# Side-chain choices in a minibinder for a Flavobacteriales clan AA aspartic protease

Target protease: MSITLNKFLKESGYFTVKLNFLKTKHYSLRAEINGISGKFILDTGASNSCICTSLENKFNVITTNNVEKASSATSEISNTKISENNTIQIGKWKNKIHIISFDMSHINQTLGEKEIELVDGIIGADILKKSKAILDYKSNKLYLKIKI

Starting minibinder: MKPRPPTEEEKEQLKELLKKMIDSDEIIIIGGGVVSFEEFLKNIKEKDGIIEIIGDLDSFLTKEEE

Structure prediction before any mutation:
């Protein structure tokens, strides 16, 4: 009897999303914020998921005047804004989250210099924990659990 | 040196271990590497809400076939 990790996890309510490995040694994937598709970096060290400040209108994200520090893992961000009641979808996994908005222009400048597609935001530990995520860096796969 | 394939008992142990990891509140990260099942168990690291493991789990879970 043979079973793969994919088949084993499918029996536990998981589905598979492909990851792209970037020249910057990060992994990226596509996700939807409020129904709008974007490209996001996975960062297990980011406590909160975020989008570029310049893309708030694109993703229909409405922020408040919150100056509270949002994440220590991305560290150089001191003046961020928060938005509540947003919907994120990654493949079949869909949930409500709050989203942090901050200036990511430096990151996208670096990506552009390497001729890599720009990113719209970061998917952090908040989403990865809610989805009971399994990051398979060997096979460039993300497993997300449906119905939890 | 190439590690031996895991025994059927070791494969069942892996399945039970994966079920326990999935039921935790931790993020699971699987790194690449060719290691024995014993080394796989020794390389499990848990820190800051993350479980890191190294190994070819498909190889461990699949019976050897032609």
């Amino acid at each position: 009897m043979s079973i793969t990790l994919n088949k084993f996890l499918k029996e536990s309510g998981y589905f598979t999303v492909k990851l792209n490995f970037l020249k910057t040694k990060h992994y990226s994937l596509r996700a939807e914020i409020n129904g709008i598709s974007g490209k996001f970096i996975l960062d297990t060290g980011a406590s909160n998921s975020c989008i570029c400040t310049s893309l708030e209108n694109k993703f229909n994200v409405i922020t408040t005047n919150n100056v509270e520090k949002a994440s220590s893992a991305t560290s150089e961000i001191s003046n961020t804004k928060i938005s509540e009641n947003n919907t994120i979808q990654i493949g079949k996994w869909k949930n409500k989250i709050h989203i942090i908005s901050f200036d990511m222009s430096h990151i996208n400048q670096t990506l552009g210099e390497k001729e890599i597609e720009l990113v719209d935001g970061i998917i952090g530990a908040d989403i990865l924990k809610k989805s009971k995520a399994i990051l398979d860096y060997k096979s460039n796969k993300l497993y997300l659990k449906i119905k939890i | 040196m190439k590690p031996r394939p895991p025994t059927e008992e070791e494969k069942e142990q892996l399945k039970e271990l994966l079920k326990k990891m999935i039921d935790s509140d931790e993020i699971i990260i699987i790194g690449g590497g060719v290691v024995s099942f014993e080394e796989f168990l020794k390389n499990i690291k848990e820190k800051d809400g993350i479980i890191e493991i190294i190994g070819d789990l498909d190889s461990f879970l699949t019976k050897e076939e032609e």

The binder's first strand paired with the target's backbone from A133 to Y137. Its first helix lay against the target's F8, L9 and Y14, its third met I3 and L5, and its D25 and D56 formed salt bridges with the target's K132 and K138, respectively. All structures and binding effects here were computed, and none was measured.

## The paired strand and its flanks

The first mutant combined L to Y at position 18, D to N at 56 and L to F at 61. Predicted affinity fell sharply, with no reliable pose. The leucines had touched the target's F8 and I3, so aromatic rings may have crowded those spots, while asparagine lacked the charge to pair with K138.

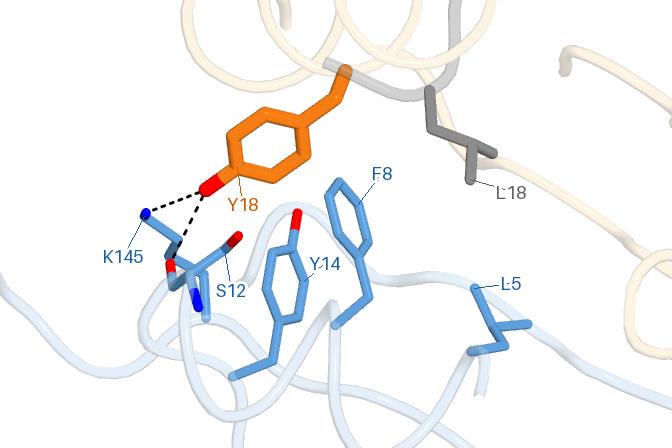
L to Y at position 18 near target L5, F8 and Y14, with the old side chain gray, the new one orange and target residues blue. In every panel, a dashed line is a polar contact in that particular model; the discussion ignores those that don't recur across predictions.

Changing I to L at position 30, G to H at 55 and D to E at 56 was computed to be highly unfavorable, again without a trustworthy pose. Binder I30 had hydrogen-bonded through its backbone to target L135 and Y137. Leucine favors strands less, and glutamate's extra length may have misplaced the charge.

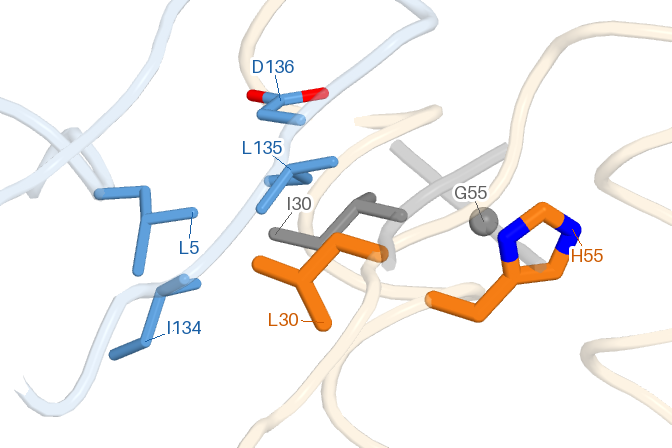
I to L at position 30 and G to H at 55, with target L5, I134, L135 and D136.

G to R at position 31 with T to N at 62 was expected to enhance affinity. Arginine rested against target Y137, where glycine had offered no side chain, and asparagine settled onto target S2, which threonine had only grazed. Either could have helped, and this became the best design so far.

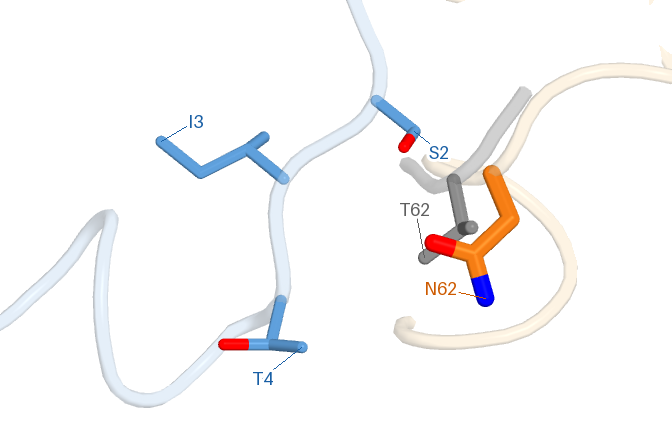
T to N at position 62 beside target S2, I3 and T4.

## The first helix and the loop near the target's K138

I to M at position 22 with G to P at 32 left predicted affinity about level. Flexible methionine added the target's F8, S12 and I134 to isoleucine's contacts, and proline leaned on K138. The extra contacts brought no clear gain, and neither mutation was kept.

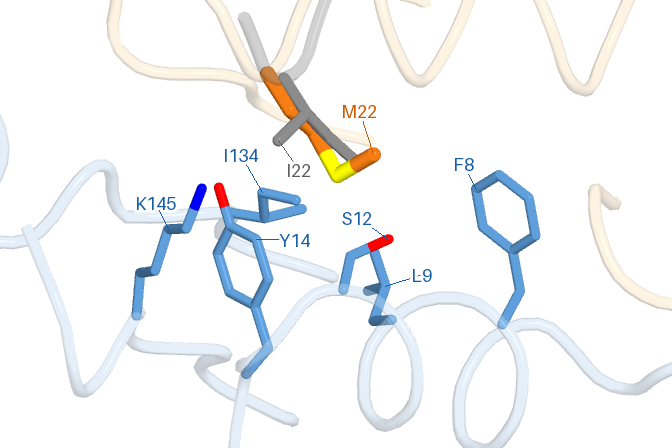
I to M at position 22 among target F8, L9, S12, Y14 and I134.

The combination of K to V at position 15, R to I at 31 and I to F at 50 was predicted to be harmful. Phenylalanine reached target T44, but the shorter valine and isoleucine only brushed F8 and Y137, suggesting a loss of reach.

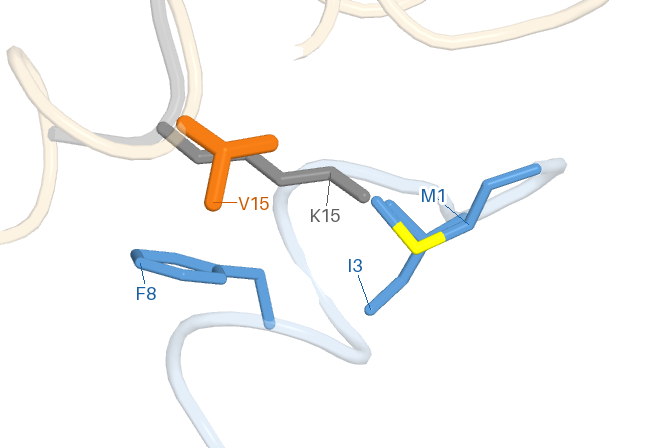
K to V at position 15 near target M1, I3 and F8.

K to I at position 15, G to P at 32 and E to Q at 66 together were predicted to stabilize the complex. Proline met target K138 and may have stiffened the loop, while binder I22 gained contact with target F8. Isoleucine only skimmed F8, so lysine's reach was evidently dispensable, and position 66 stayed off the interface. No single mutation could be credited, and all were carried into the new best design so far.

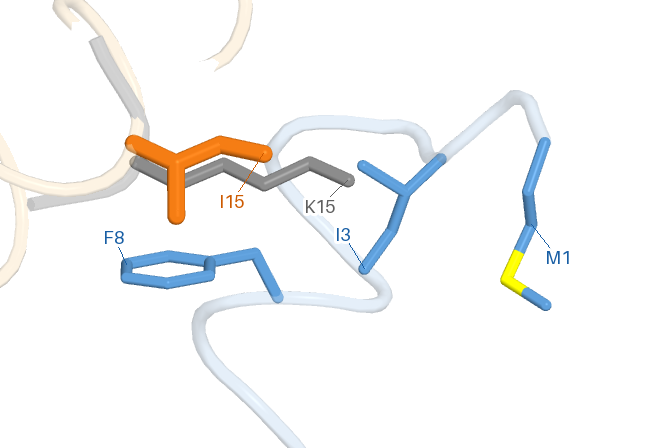
K to I at position 15 near target M1, I3 and F8.

I to M at position 22, now with S to F at 59, was predicted to be harmless but no help. Methionine added target I134 and a backbone hydrogen bond to K132, whereas phenylalanine found no lasting partner. Neither was kept.

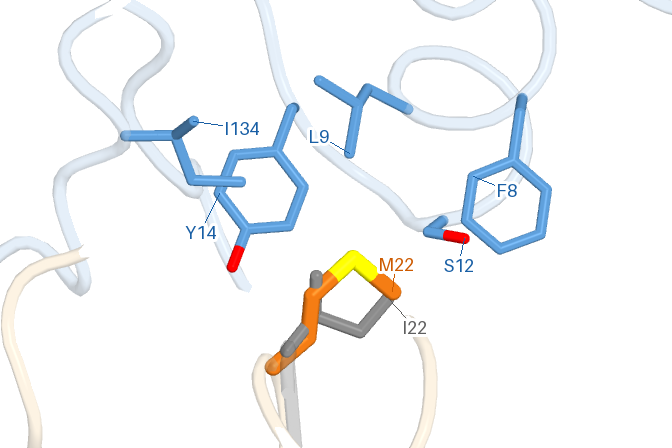
I to M at position 22 facing target F8, Y14 and I134.

Predicted affinity hardly moved with E to K at position 16 and K to R at 19, and both were left behind. Position 16 stayed clear of the target, and arginine lay against target F8 as lysine had, probably through its similar hydrocarbon stem.

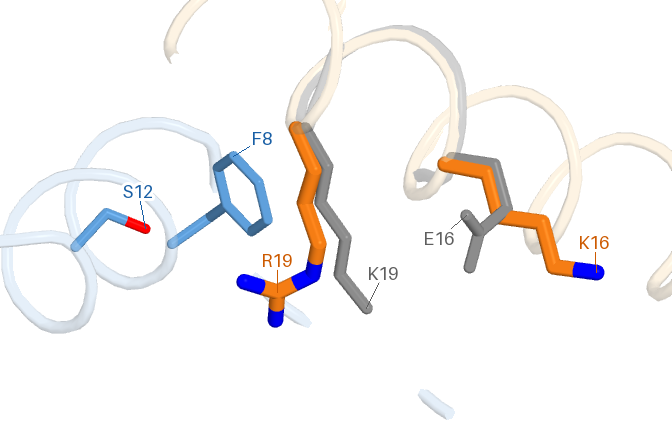
K to R at position 19 and E to K at 16, with target F8 and S12.

## The strands and the patch around the target's F8

I to K at position 30 plus I to N at 50 was expected to reduce affinity greatly, and the binder could not be placed with confidence. Binder I30 had nestled against target I134 and D136, where a charged chain may have been hard to bury. Position 50 had only grazed target T44, so any cost there might have involved the binder's own fold.

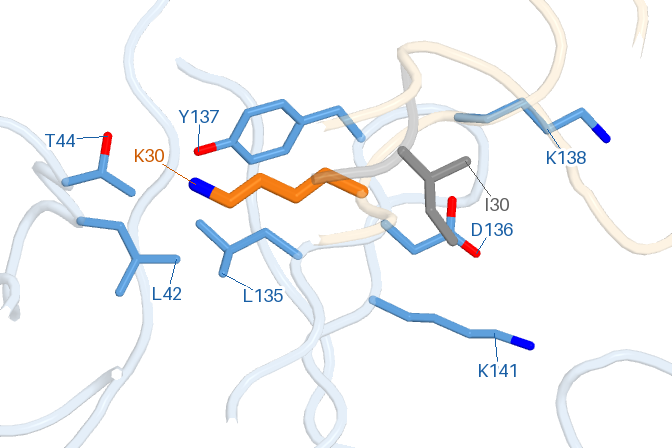
I to K at position 30, laid onto the earlier design's pose, near target L135, D136 and Y137.

E to K at position 9, I to M at 22 and V to P at 34 were computed to be unfavorable together. Methionine added target L9 and I134, and the other positions made no stable contact, so the contacts did not explain the decline.

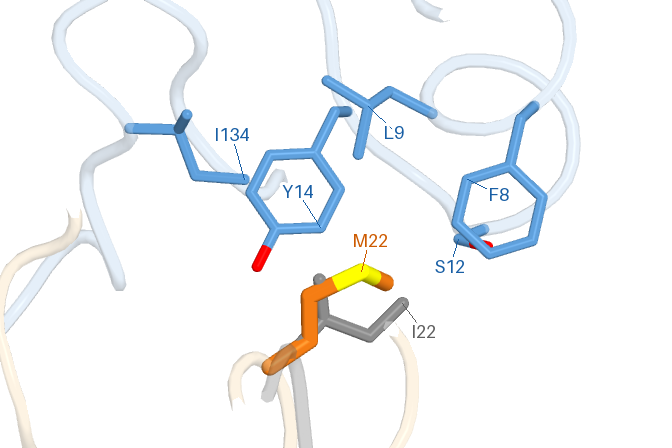
I to M at position 22 beside target F8, L9, Y14 and I134.

Predicted affinity also fell with K to R at position 19, V to P at 34 and E to I at 46. Arginine still touched target F8 and the others stayed off the interface, but binder S24 lost its backbone hydrogen bond to target K132. Proline at 34, shared with the previous mutant, may have strained its loop.

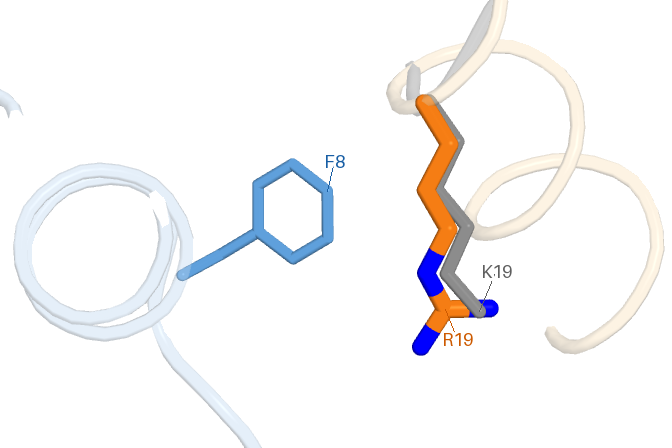
K to R at position 19 against target F8.

L to F at position 18 with I to M at 22 was predicted to destabilize the complex. The ring reached beyond target F8 to L5 and I134, and methionine added L9, but binder I30 lost contact with target D136. The added bulk may have nudged the paired strand.

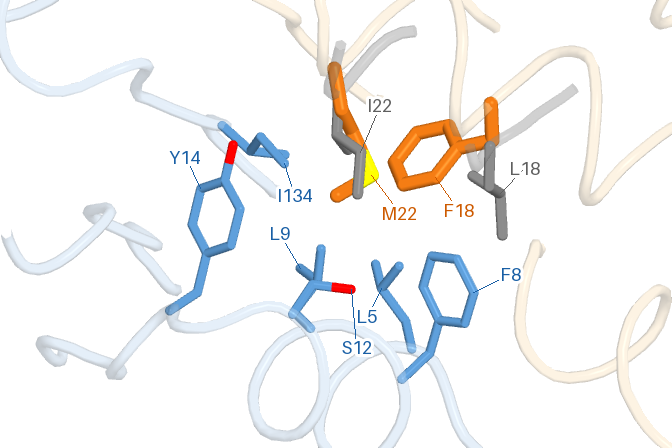
I to M at position 22 and L to F at 18, with target L5, F8, L9 and I134.

R to K at position 4, alongside L to F at 18 and I to M at 22, likewise lowered predicted affinity. Position 4 stayed away from the target. The contact changes at 18, 22 and 30 recurred, and binder D25 also lost its salt bridge to target K132, again consistent with crowding.

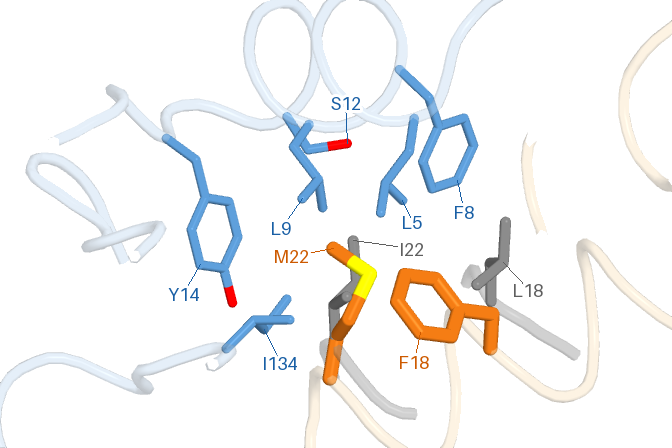
I to M at position 22 and L to F at 18, near target L5, F8, Y14 and I134.

## Around the target's T44, Y137 and K138

K to L at position 19, P to E at 32 and I to Y at 50 were predicted to be very harmful. Leucine kept contact with target F8, glutamate touched K138 without forming a salt bridge, and tyrosine hydrogen-bonded to the backbone of T44. Binder I22 lost target F8 and binder S24 lost its bond to target K132, hinting at a shifted fit.

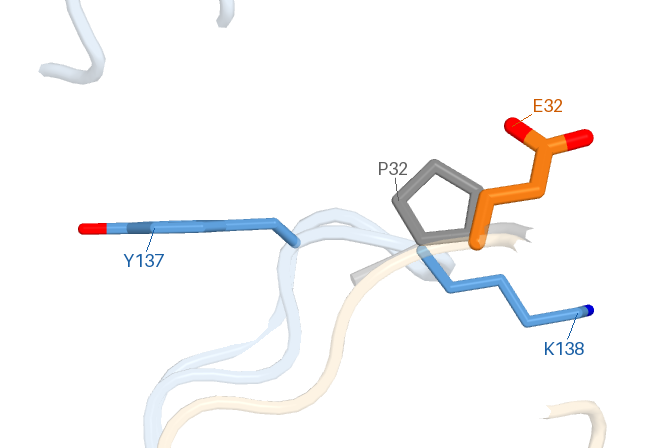
P to E at position 32 beside target Y137 and K138.

I to A at position 27, P to G at 32 and I to L at 50 were expected to reduce affinity. Small alanine kept target L128 but gave up A125 and K129, and glycine scarcely met K138. New contacts, including leucine's with K129, apparently did not compensate.

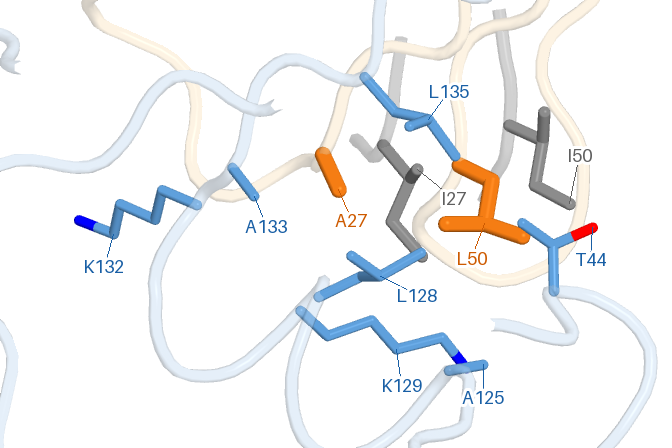
I to A at position 27 and I to L at 50, with target A125, L128 and K129.

Predicted affinity dropped steeply for R to W at position 31, P to W at 32 and D to Q at 56, with no dependable pose. Adjacent tryptophans may have been too bulky beside target Y137 and K138, and neutral glutamine could not preserve the salt bridge.

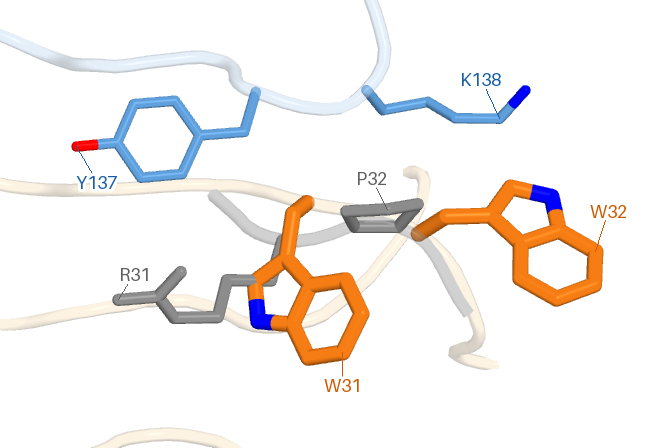
P to W at position 32 and R to W at 31, beside target Y137 and K138.

I to Q at position 29, R to I at 31 and N to T at 62 were computed to be unfavorable. Glutamine gained hydrogen bonds to target T44 and Y137, but isoleucine at 31 hardly reached Y137. Threonine lost the hydrogen bonds that asparagine made in the best design so far, to target S2 and the backbone of I3.

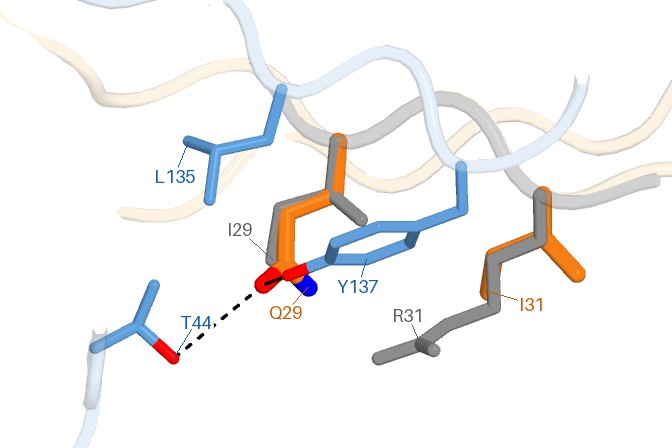
I to Q at position 29 and R to I at 31, with target T44, L135 and Y137.

## The whole interface

The best design overall carried I15, R31, P32, N62 and Q66. Its modelled interface was confident, and its predicted affinity was far above the starting design's.

Final minibinder: MKPRPPTEEEKEQLIELLKKMIDSDEIIIIRPGVVSFEEFLKNIKEKDGIIEIIGDLDSFLNKEEQ

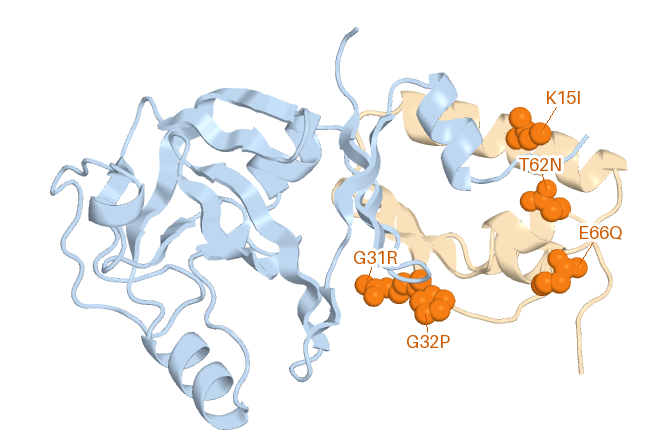
The final complex, with the target pale blue, the binder pale orange and side chains that differ from the start as orange spheres.

Because mutations came in groups, preferences at single positions remained inferences. The predictions favored an isoleucine-rich binder strand at 27 to 30, paired with the target's backbone and covering its A125, L128, I134 and Y137. Beside it, they favored a long arginine at 31 against target Y137, and proline at 32 and aspartate at 56 against K138. On the helical side, they favored moderate aliphatic residues at 18 and 22 and a long basic one at 19 around target F8, with asparagine at 62 bonding to the target's N-terminus.

The changes to avoid were replacing binder I30 or D56, which always accompanied an unreliable pose, along with aromatics at 18, proline at 34 and substitutions of I50. Extra contacts alone, as methionine at 22 repeatedly showed, did not ensure higher predicted affinity.